User: Which surface of 3-hydroxyacyl-ACP dehydratase from Bacteroidota does this 87-residue minibinder cover?

Target: MNDFYSIEYLLREPNSFSCKIAFNTQHDIFKGHFPSQPVVPGVCMMQMVKELLEQQVDKNLWMRNAGQVKFLQLITPDVQPVINVSWQQEGKELNVNASFKNETADLFKLSGNFETK

Starting binder: SIMEELVEVIKNMLKKFSEKERESILNQLIELAEKSEKNGTSREDFLNGIIAIGKKFGIKESSYNQFLAVAQGGPKAFKKFLERVKQ

In silico complex, binder last:
């Protein structure tokens, strides 16, 4: 997703990271299919988690299972969330937990299994 | 892309259903997307329709949320995704 978001900061731990981001509010995705109420689609948030994780582990990944996807509050493009990602590695597989949060609440949660390519 | 990966995730989730049930689920979701686009259905009503179909076939929330993740991008995108799953 070119030009969809920018990274303000990223803090890496051995098997986790936290990343604050800003969305490009002018992105064509937000000119979208529901008039007057642009939201960040869940599939876009999942793609962001995959891309950020690939950068941190320096490997291409393929999502094999999205066992939990939770929509807790709508994310509008003006929100600047912190994305938290943690994983446990078993061979070629990563068991991943991710969240998007604002200052007060979790907005989106994902757990899933990714495989290194 | 995550969309291609989600196609396979959904295909695997649907394997627990018979072929006739899979076709019924996918055709009902496609029909909902087509009607929603034609009628200008609100986001809330569109997504609630997807939830209703999921519940009708006993699909648990963690699984039908996979459909919702794509559907939040709109009925056109959702229909295109479902056609990929049907292939």
């Amino acid at each position: 997703m070119n030009d969809f978001y920018s990274i303000e900061y990223l803090l890496r731990e051995p098997n986790s990271f936290s990343c604050k981001i800003a969305f490009n509010t002018q992105h064509d995705i937000f000119k979208g299919h529901f008039p007057s109420q642009p939201v960040v689609p869940g599939v876009c948030m999942m793609q962001m988690v995959k891309e950020l994780l690939e950068q941190q582990v320096d490997k291409n990944l393929w999502m094999r299972n999205a066992g939990q996807v939770k929509f807790l509050q709508l994310i509008t493009p003006d929100v600047q969330p912190v994305i938290n990602v943690s994983w446990q590695q078993e061979g070629k597989e990563l068991n991943v937990n991710a969240s998007f949060k604002n200052e007060t609440a979790d907005l989106f949660k994902l757990s899933g299994n990714f495989e290194t390519k | 892309s995550i969309m291609e990966e989600l196609v396979e995730v959904i295909k695997n989730m649907l394997k627990k259903f018979s072929e006739k049930e899979r076709e019924s689920i996918l055709n009902q979701l496609i029909e909902l997307a087509e009607k929603s686009e034609k009628n200008g259905t609100s986001r809330e009503d569109f997504l609630n329709g997807i939830i209703a179909i999921g519940k009708k076939f006993g699909i648990k929330e963690s699984s039908y949320n996979q459909f919702l993740a794509v559907a939040q991008g709109g009925p056109k995108a959702f229909k295109k995704f479902l056609e990929r799953v049907k292939q």

Reply: It covers the target's helix from Gly42 to Lys50, strand residues from Leu61 to Phe71, and loops bearing His33, Phe34 and Pro41, mainly using its own first and fourth helices. All structures and outcomes here are computed, with nothing measured experimentally.

User: Each step is compared with the parent sequence, the best design so far. What does arginine in place of the binder's Glu5 do?

Reply: Glu5, in the first helix, forms a salt bridge with target Lys50, lies against Trp62 and hydrogen-bonds to the Met63 backbone. Predicted affinity decreases. Arginine keeps that bond but loses the salt bridge, and its positive charge probably suits the lysine poorly.

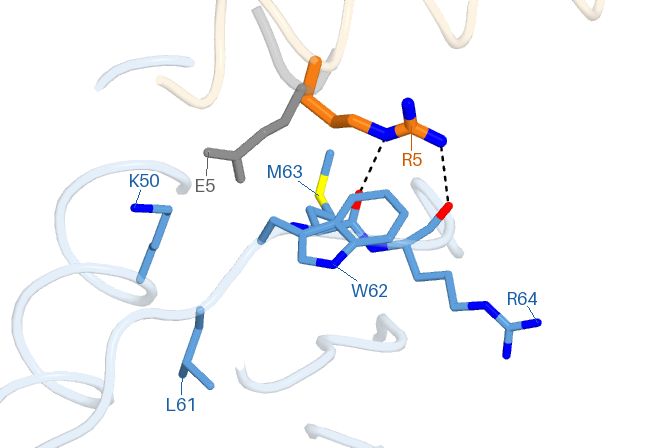
Arginine in place of Glu5 near target Lys50 and Met63, with the old side chain gray, the new orange and target residues blue. Only one of the repeated predictions is pictured each time, with dashes for its possible hydrogen bonds; the text goes by what most predictions agree on, which may be fewer bonds.

User: What about tyrosine in place of Ile2, with proline in place of Gln72?

Reply: Ile2 nestles among target Val43, Met46, Gln47, Lys50 and Met63, while Gln72 meets target Pro41 and Phe71 and hydrogen-bonds to the Gly42 backbone. This variant is expected to be a much weaker binder. It cannot be placed reliably, so crowding by tyrosine and helix disruption by proline are only possibilities.

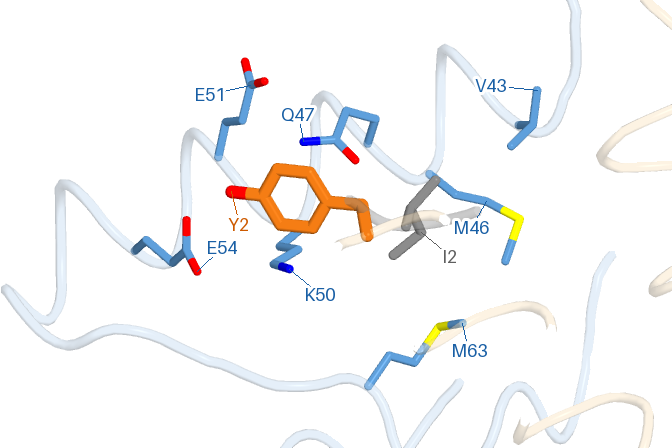
Tyrosine in place of Ile2, overlaid on the earlier design's pose near target Met46, Gln47 and Lys50.

User: And leucine in place of Ser62?

Reply: This fourth-helix serine skims the target strand from Ala66 to Val69. The edit is predicted to be very damaging. Leucine only grazes target Gln68, suggesting that it finds no pocket for its hydrophobic bulk.

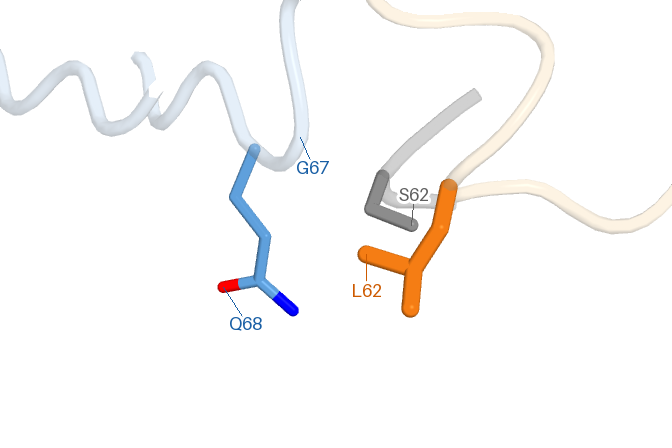
Leucine in place of Ser62, beside target Gly67 and Gln68.

User: Glutamine in place of Glu4, plus valine in place of Thr41?

Reply: Glu4 brushes target Trp62, and Thr41, in a loop, brushes target Phe34. Predicted affinity is essentially unchanged. Glutamine settles against the tryptophan while valine stays peripheral, and neither is kept.

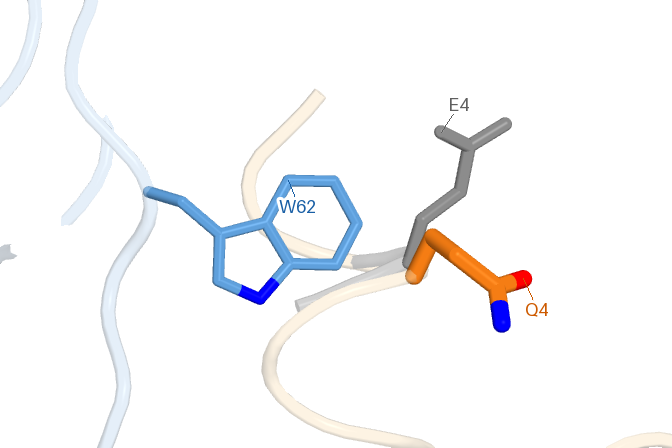
Glutamine in place of Glu4, beside target Trp62.

User: How about leucine in place of Ala69 and aspartate in place of Gly73?

Reply: In the fourth helix, Ala69 makes backbone hydrogen bonds with target Gly42 and Val43, and Gly73 hardly reaches target Pro41. The pair is expected to reduce affinity sharply. Leucine extends to target Met46, Val69, Phe71 and Phe108, and aspartate meets Pro41, but those backbone bonds vanish. Added bulk may lift the helix away.

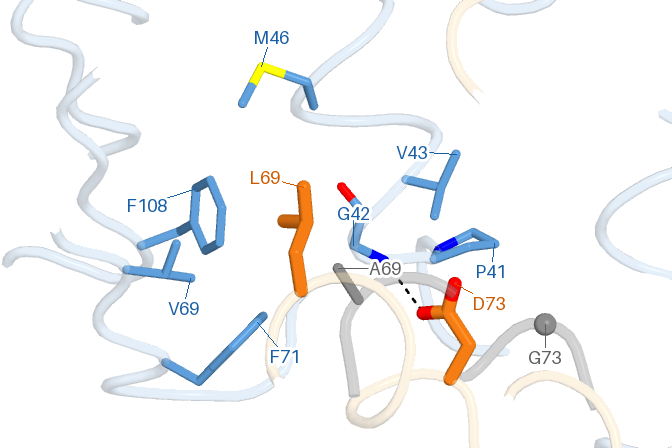
Leucine in place of Ala69 and aspartate in place of Gly73, near target Pro41, Gly42 and Phe71.

User: What does glutamine in place of Glu4 do alone?

Reply: Glu4 has only its glancing contact with target Trp62. The edit is predicted to be tolerated, without benefit. Glutamine again lies closer to the ring, which apparently matters little.

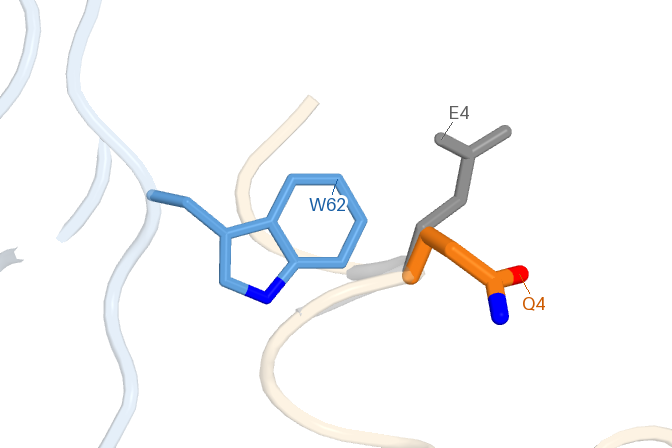
Glutamine in place of Glu4, with target Trp62.

User: Suppose leucine in place of Ser62 comes with glutamine in place of Gly74?

Reply: Ser62 skirts the target strand, and the loop residue Gly74 sits at the edge of target His33 and Phe34. Predicted affinity decreases greatly. Glutamine rests on His33, while binder Gln72 loses target Pro41. The leucine, damaging by itself, could explain the result.

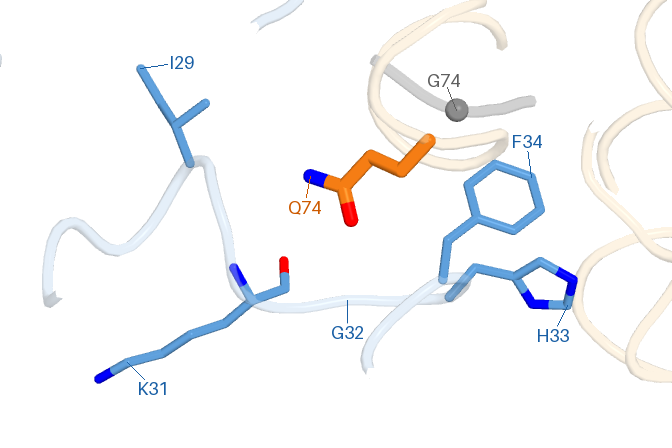
Glutamine in place of Gly74, near target His33 and Phe34.

User: Threonine in place of Leu6, with glutamine in place of Asn65?

Reply: Leu6 presses against target Met46 and Met63. Binder Asn65 contacts target Val69 and Phe71 and hydrogen-bonds to the Val69 backbone. This step is expected to hurt badly. Both replacements make only faint contact, so lost hydrophobic packing and the missing bond may each contribute.

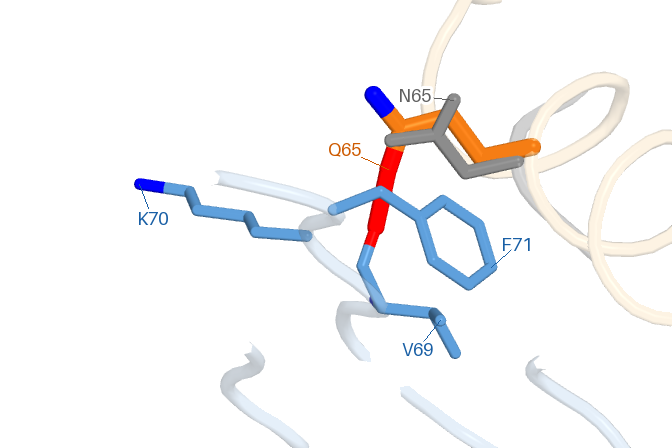
Glutamine in place of Asn65, near target Val69, Lys70 and Phe71.

User: What happens with alanine in place of Arg43?

Reply: From the third helix, Arg43 covers target Phe34 and Val39 and hydrogen-bonds to Gln37. Predicted affinity holds about level, and the parent sequence stays. Alanine retains only the Phe34 contact. The bonds may be worth little, or new contacts elsewhere, such as binder Leu47 with target Leu74, may compensate.

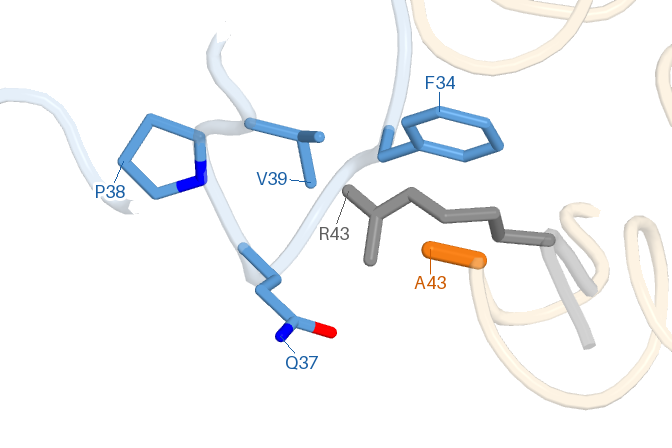
Alanine in place of Arg43, near target Phe34, Gln37 and Val39.

User: And leucine in place of Ala69 by itself?

Reply: Alanine sits against target Gly42, bonded to that backbone and to Val43's. The variant is expected to be a far weaker binder. Leucine adds hydrophobic contacts, but the Gly42 bond goes and binder Gln72 leaves target Pro41. The site seems too tight for leucine, even without the aspartate.

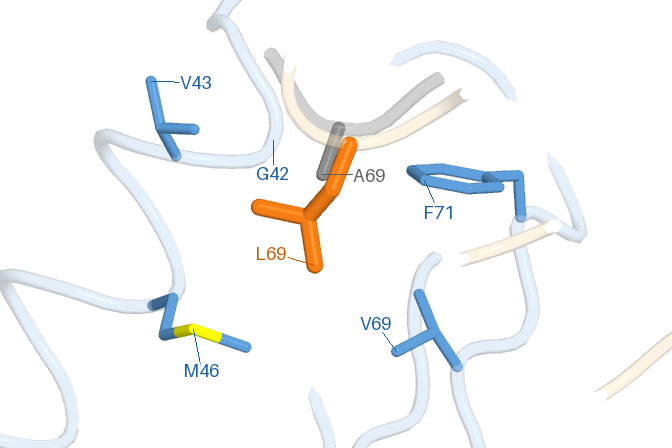
Leucine in place of Ala69, among target Gly42, Val43, Met46 and Phe71.

User: What about glutamine in place of Asn65 alone?

Reply: Asparagine bonds to the backbone of target Val69. The edit is expected to reduce affinity substantially. Glutamine still touches target Val69 and Phe71 but lacks the bond, probably because its extra methylene puts the amide out of position.

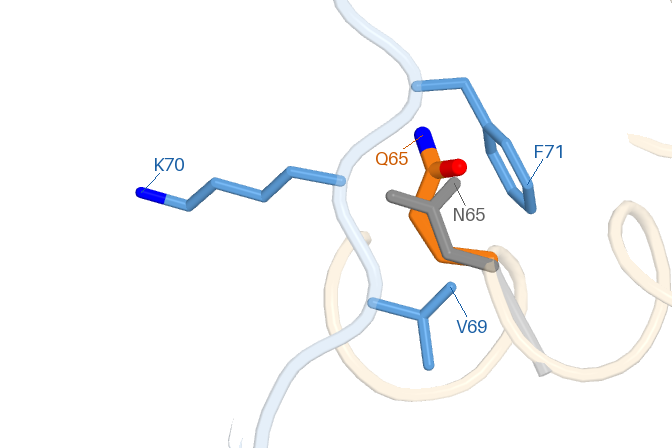
Glutamine in place of Asn65, beside target Val69 and Phe71.

User: Alanine in place of Thr41, together with glutamate in place of Lys76?

Reply: Thr41 grazes target Phe34, and Lys76, in the fifth helix, grazes target His33. The pair is predicted to be neutral and is not kept. Alanine stays marginal and glutamate makes no lasting contact, consistent with positions on the rim.

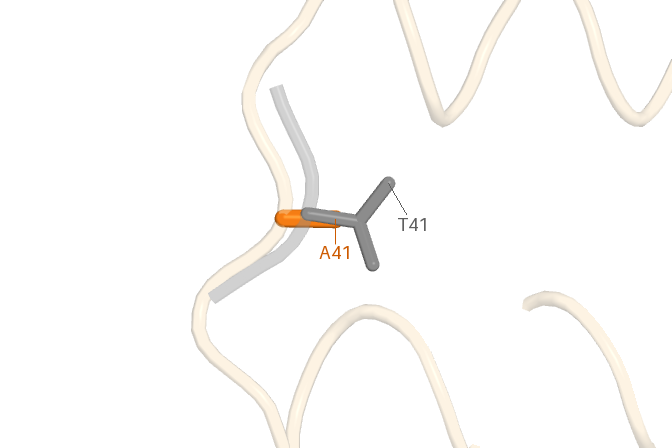
Alanine in place of Thr41, with no target residue near enough to draw.

User: How does valine in place of Glu5 fare?

Reply: Glutamate engages target Lys50, Trp62 and the Met63 backbone. Valine is predicted to be severely damaging. It touches only Met63, and binder Ile2 and Leu6 also lose interactions. Giving up both salt bridge and hydrogen bond may explain why it costs more than arginine.

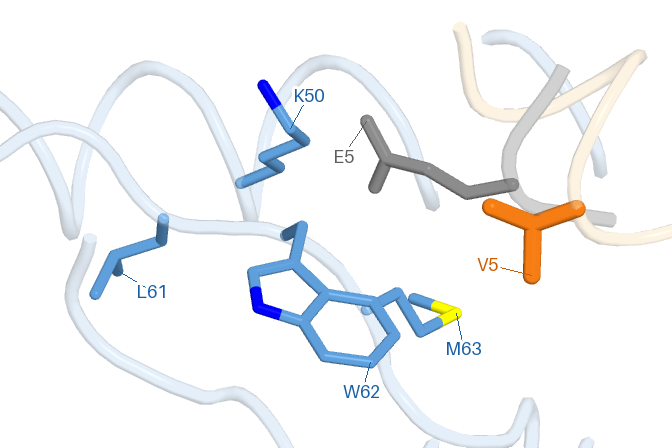
Valine in place of Glu5, near target Lys50, Trp62 and Met63.

User: And aspartate in place of Glu5?

Reply: The same links to target Lys50 and Met63 are at stake. Predicted affinity increases, and Asp5 enters the parent sequence. Aspartate preserves both, while binder Val70 gains contact with target Val43. The shorter acid may let the binder seat more closely.

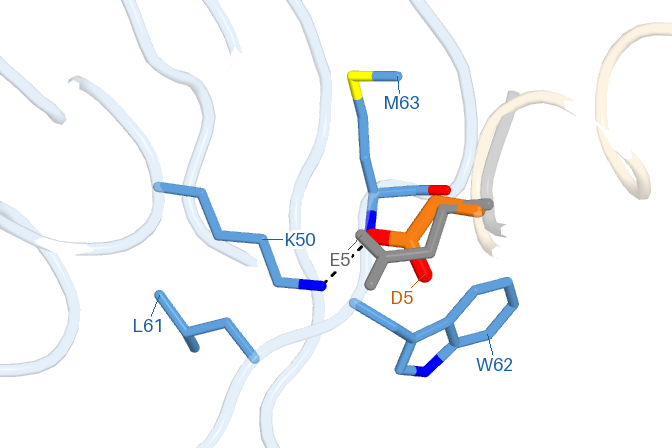
Aspartate in place of Glu5, near target Lys50, Trp62 and Met63.

User: What about glutamate in place of Asp5, with valine in place of Ala69?

Reply: Asp5 pairs with target Lys50, and Ala69 now touches target Gly42 and Phe71 while bonding to the Val43 backbone. Predicted affinity decreases steeply. Glutamate keeps the salt bridge and valine reaches target Met46 and Val69, but binder Ile2 and Val70 lose target Val43. Crowding by valine would echo leucine, though this step does not isolate it.

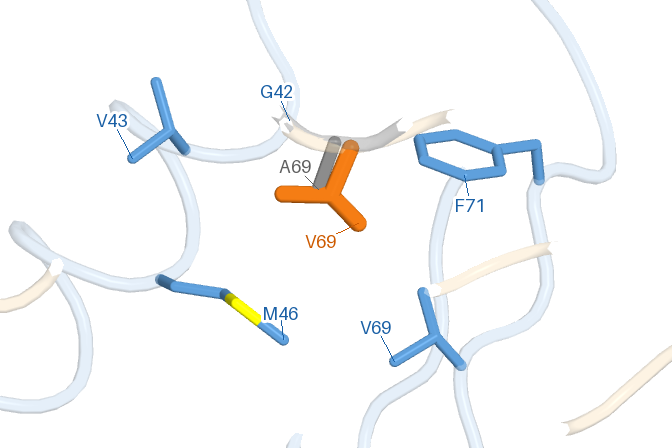
Valine in place of Ala69, among target Gly42, Val43, Met46 and Val69.

User: Tyrosine in place of Gln72?

Reply: This fourth-helix glutamine lies against target Pro41 and Phe71 and bonds to the Gly42 backbone. The edit is expected to hurt considerably. Tyrosine keeps the packing and adds target Leu74, but that apparently cannot repay the lost hydrogen bond.

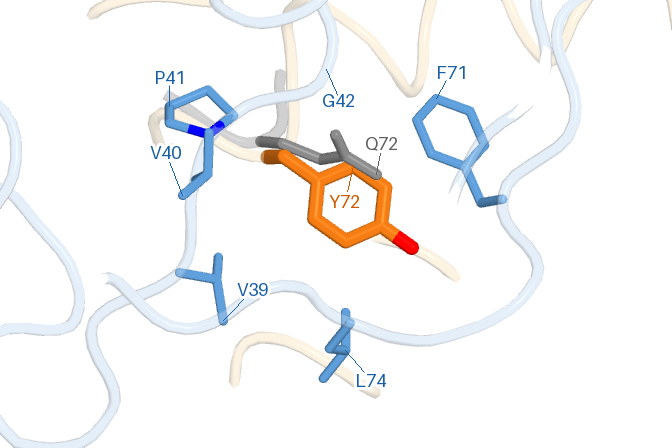
Tyrosine in place of Gln72, near target Pro41, Gly42, Phe71 and Leu74.

User: What follows from valine in place of Pro75 and proline in place of Ala77?

Reply: Both lie in the fifth helix, where Pro75 now only skims target His33 and Phe34, and Ala77 has no stable contact. The pair is expected to enhance affinity and is carried forward. Valine just grazes His33 and the new proline has no steady partner, so the contacts do not explain the gain.

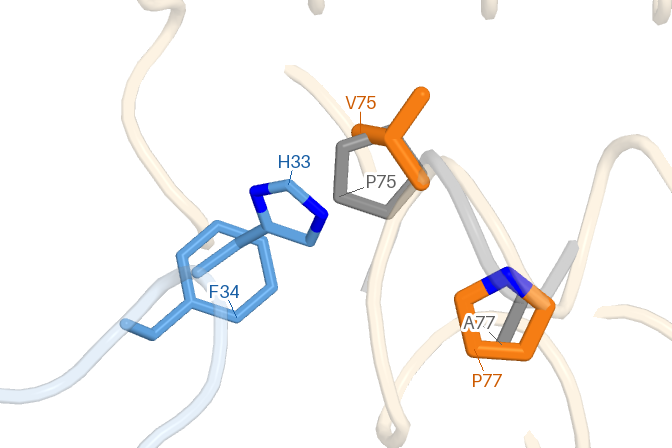
Valine in place of Pro75 and proline in place of Ala77, with target His33 and Phe34.

User: Valine in place of Leu68, plus leucine in place of Gly73?

Reply: Leu68 leans on target Phe71, and Gly73 scarcely meets target Pro41. This step is predicted to be advantageous, and both edits join the parent sequence. Valine keeps the Phe71 contact, leucine covers target Pro41 and Val43, and binder Val9 and Ser62 gain strand contacts. Burying that hydrophobic patch plausibly helps, though neither edit appears alone.

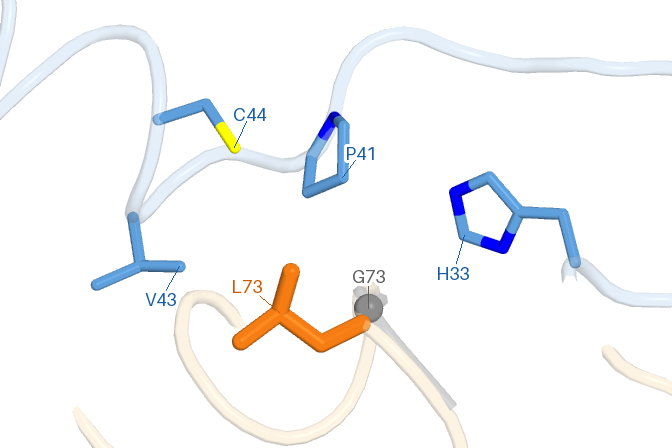
Leucine in place of Gly73, near target Pro41 and Val43.

User: And glutamate in place of Met3, with glutamate in place of Asp5?

Reply: Met3 now lightly touches target Val43, while Asp5 holds target Lys50 and Met63. Predicted affinity stays about the same, so the parent sequence stands. Glu3 remains peripheral and Glu5 keeps both polar links. Aspartate's earlier advantage may depend on context, or Glu3 may offset its loss.

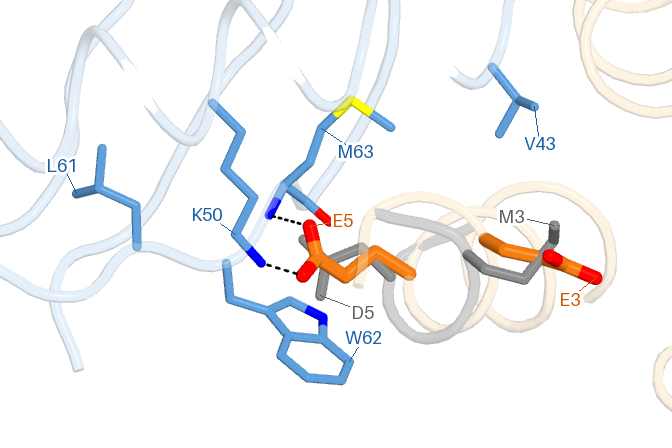
Glutamate in place of both Met3 and Asp5, near target Val43, Lys50 and Met63.

User: Which design comes out best overall?

Reply: The one carrying Asp5, Val68, Leu73, Val75 and Pro77. It is expected to be a much stronger binder than the start, and its interface is modelled with confidence.

Its sequence: SIMEDLVEVIKNMLKKFSEKERESILNQLIELAEKSEKNGTSREDFLNGIIAIGKKFGIKESSYNQFVAVAQLGVKPFKKFLERVKQ

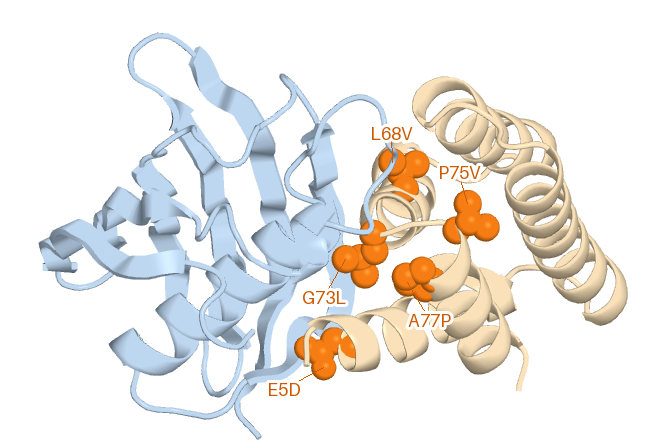
The final complex, with the target pale blue, the binder pale orange and side chains that differ from the start as orange spheres.

User: So what does this target want from a binder?

Reply: The predictions favor precisely placed polar groups amid hydrophobic packing. On the first helix, that means an acid at position 5, with aspartate perhaps preferable, linking target Lys50 and the Met63 backbone. Binder Ile2 and Leu6 cover target Met46 and Met63, although neither is varied alone.

On the fourth helix, they favor Asn65 and Gln72 for bonding to the backbones of target Val69 and Gly42, along with the small binder residues Ser62 and Ala69. Valine at 68 with leucine at 73 is favored as a pair, as is valine at 75 with proline at 77 in the next helix. Binder positions 4, 41, 43 and 76 appear permissive.

The changes to avoid are removing the acid at 5, adding hydrophobic bulk at 62 or 69, lengthening the amide at 65 and replacing the amide at 72 with a ring. In these models, extra contact seldom makes up for losing a central hydrogen bond to the target's backbone.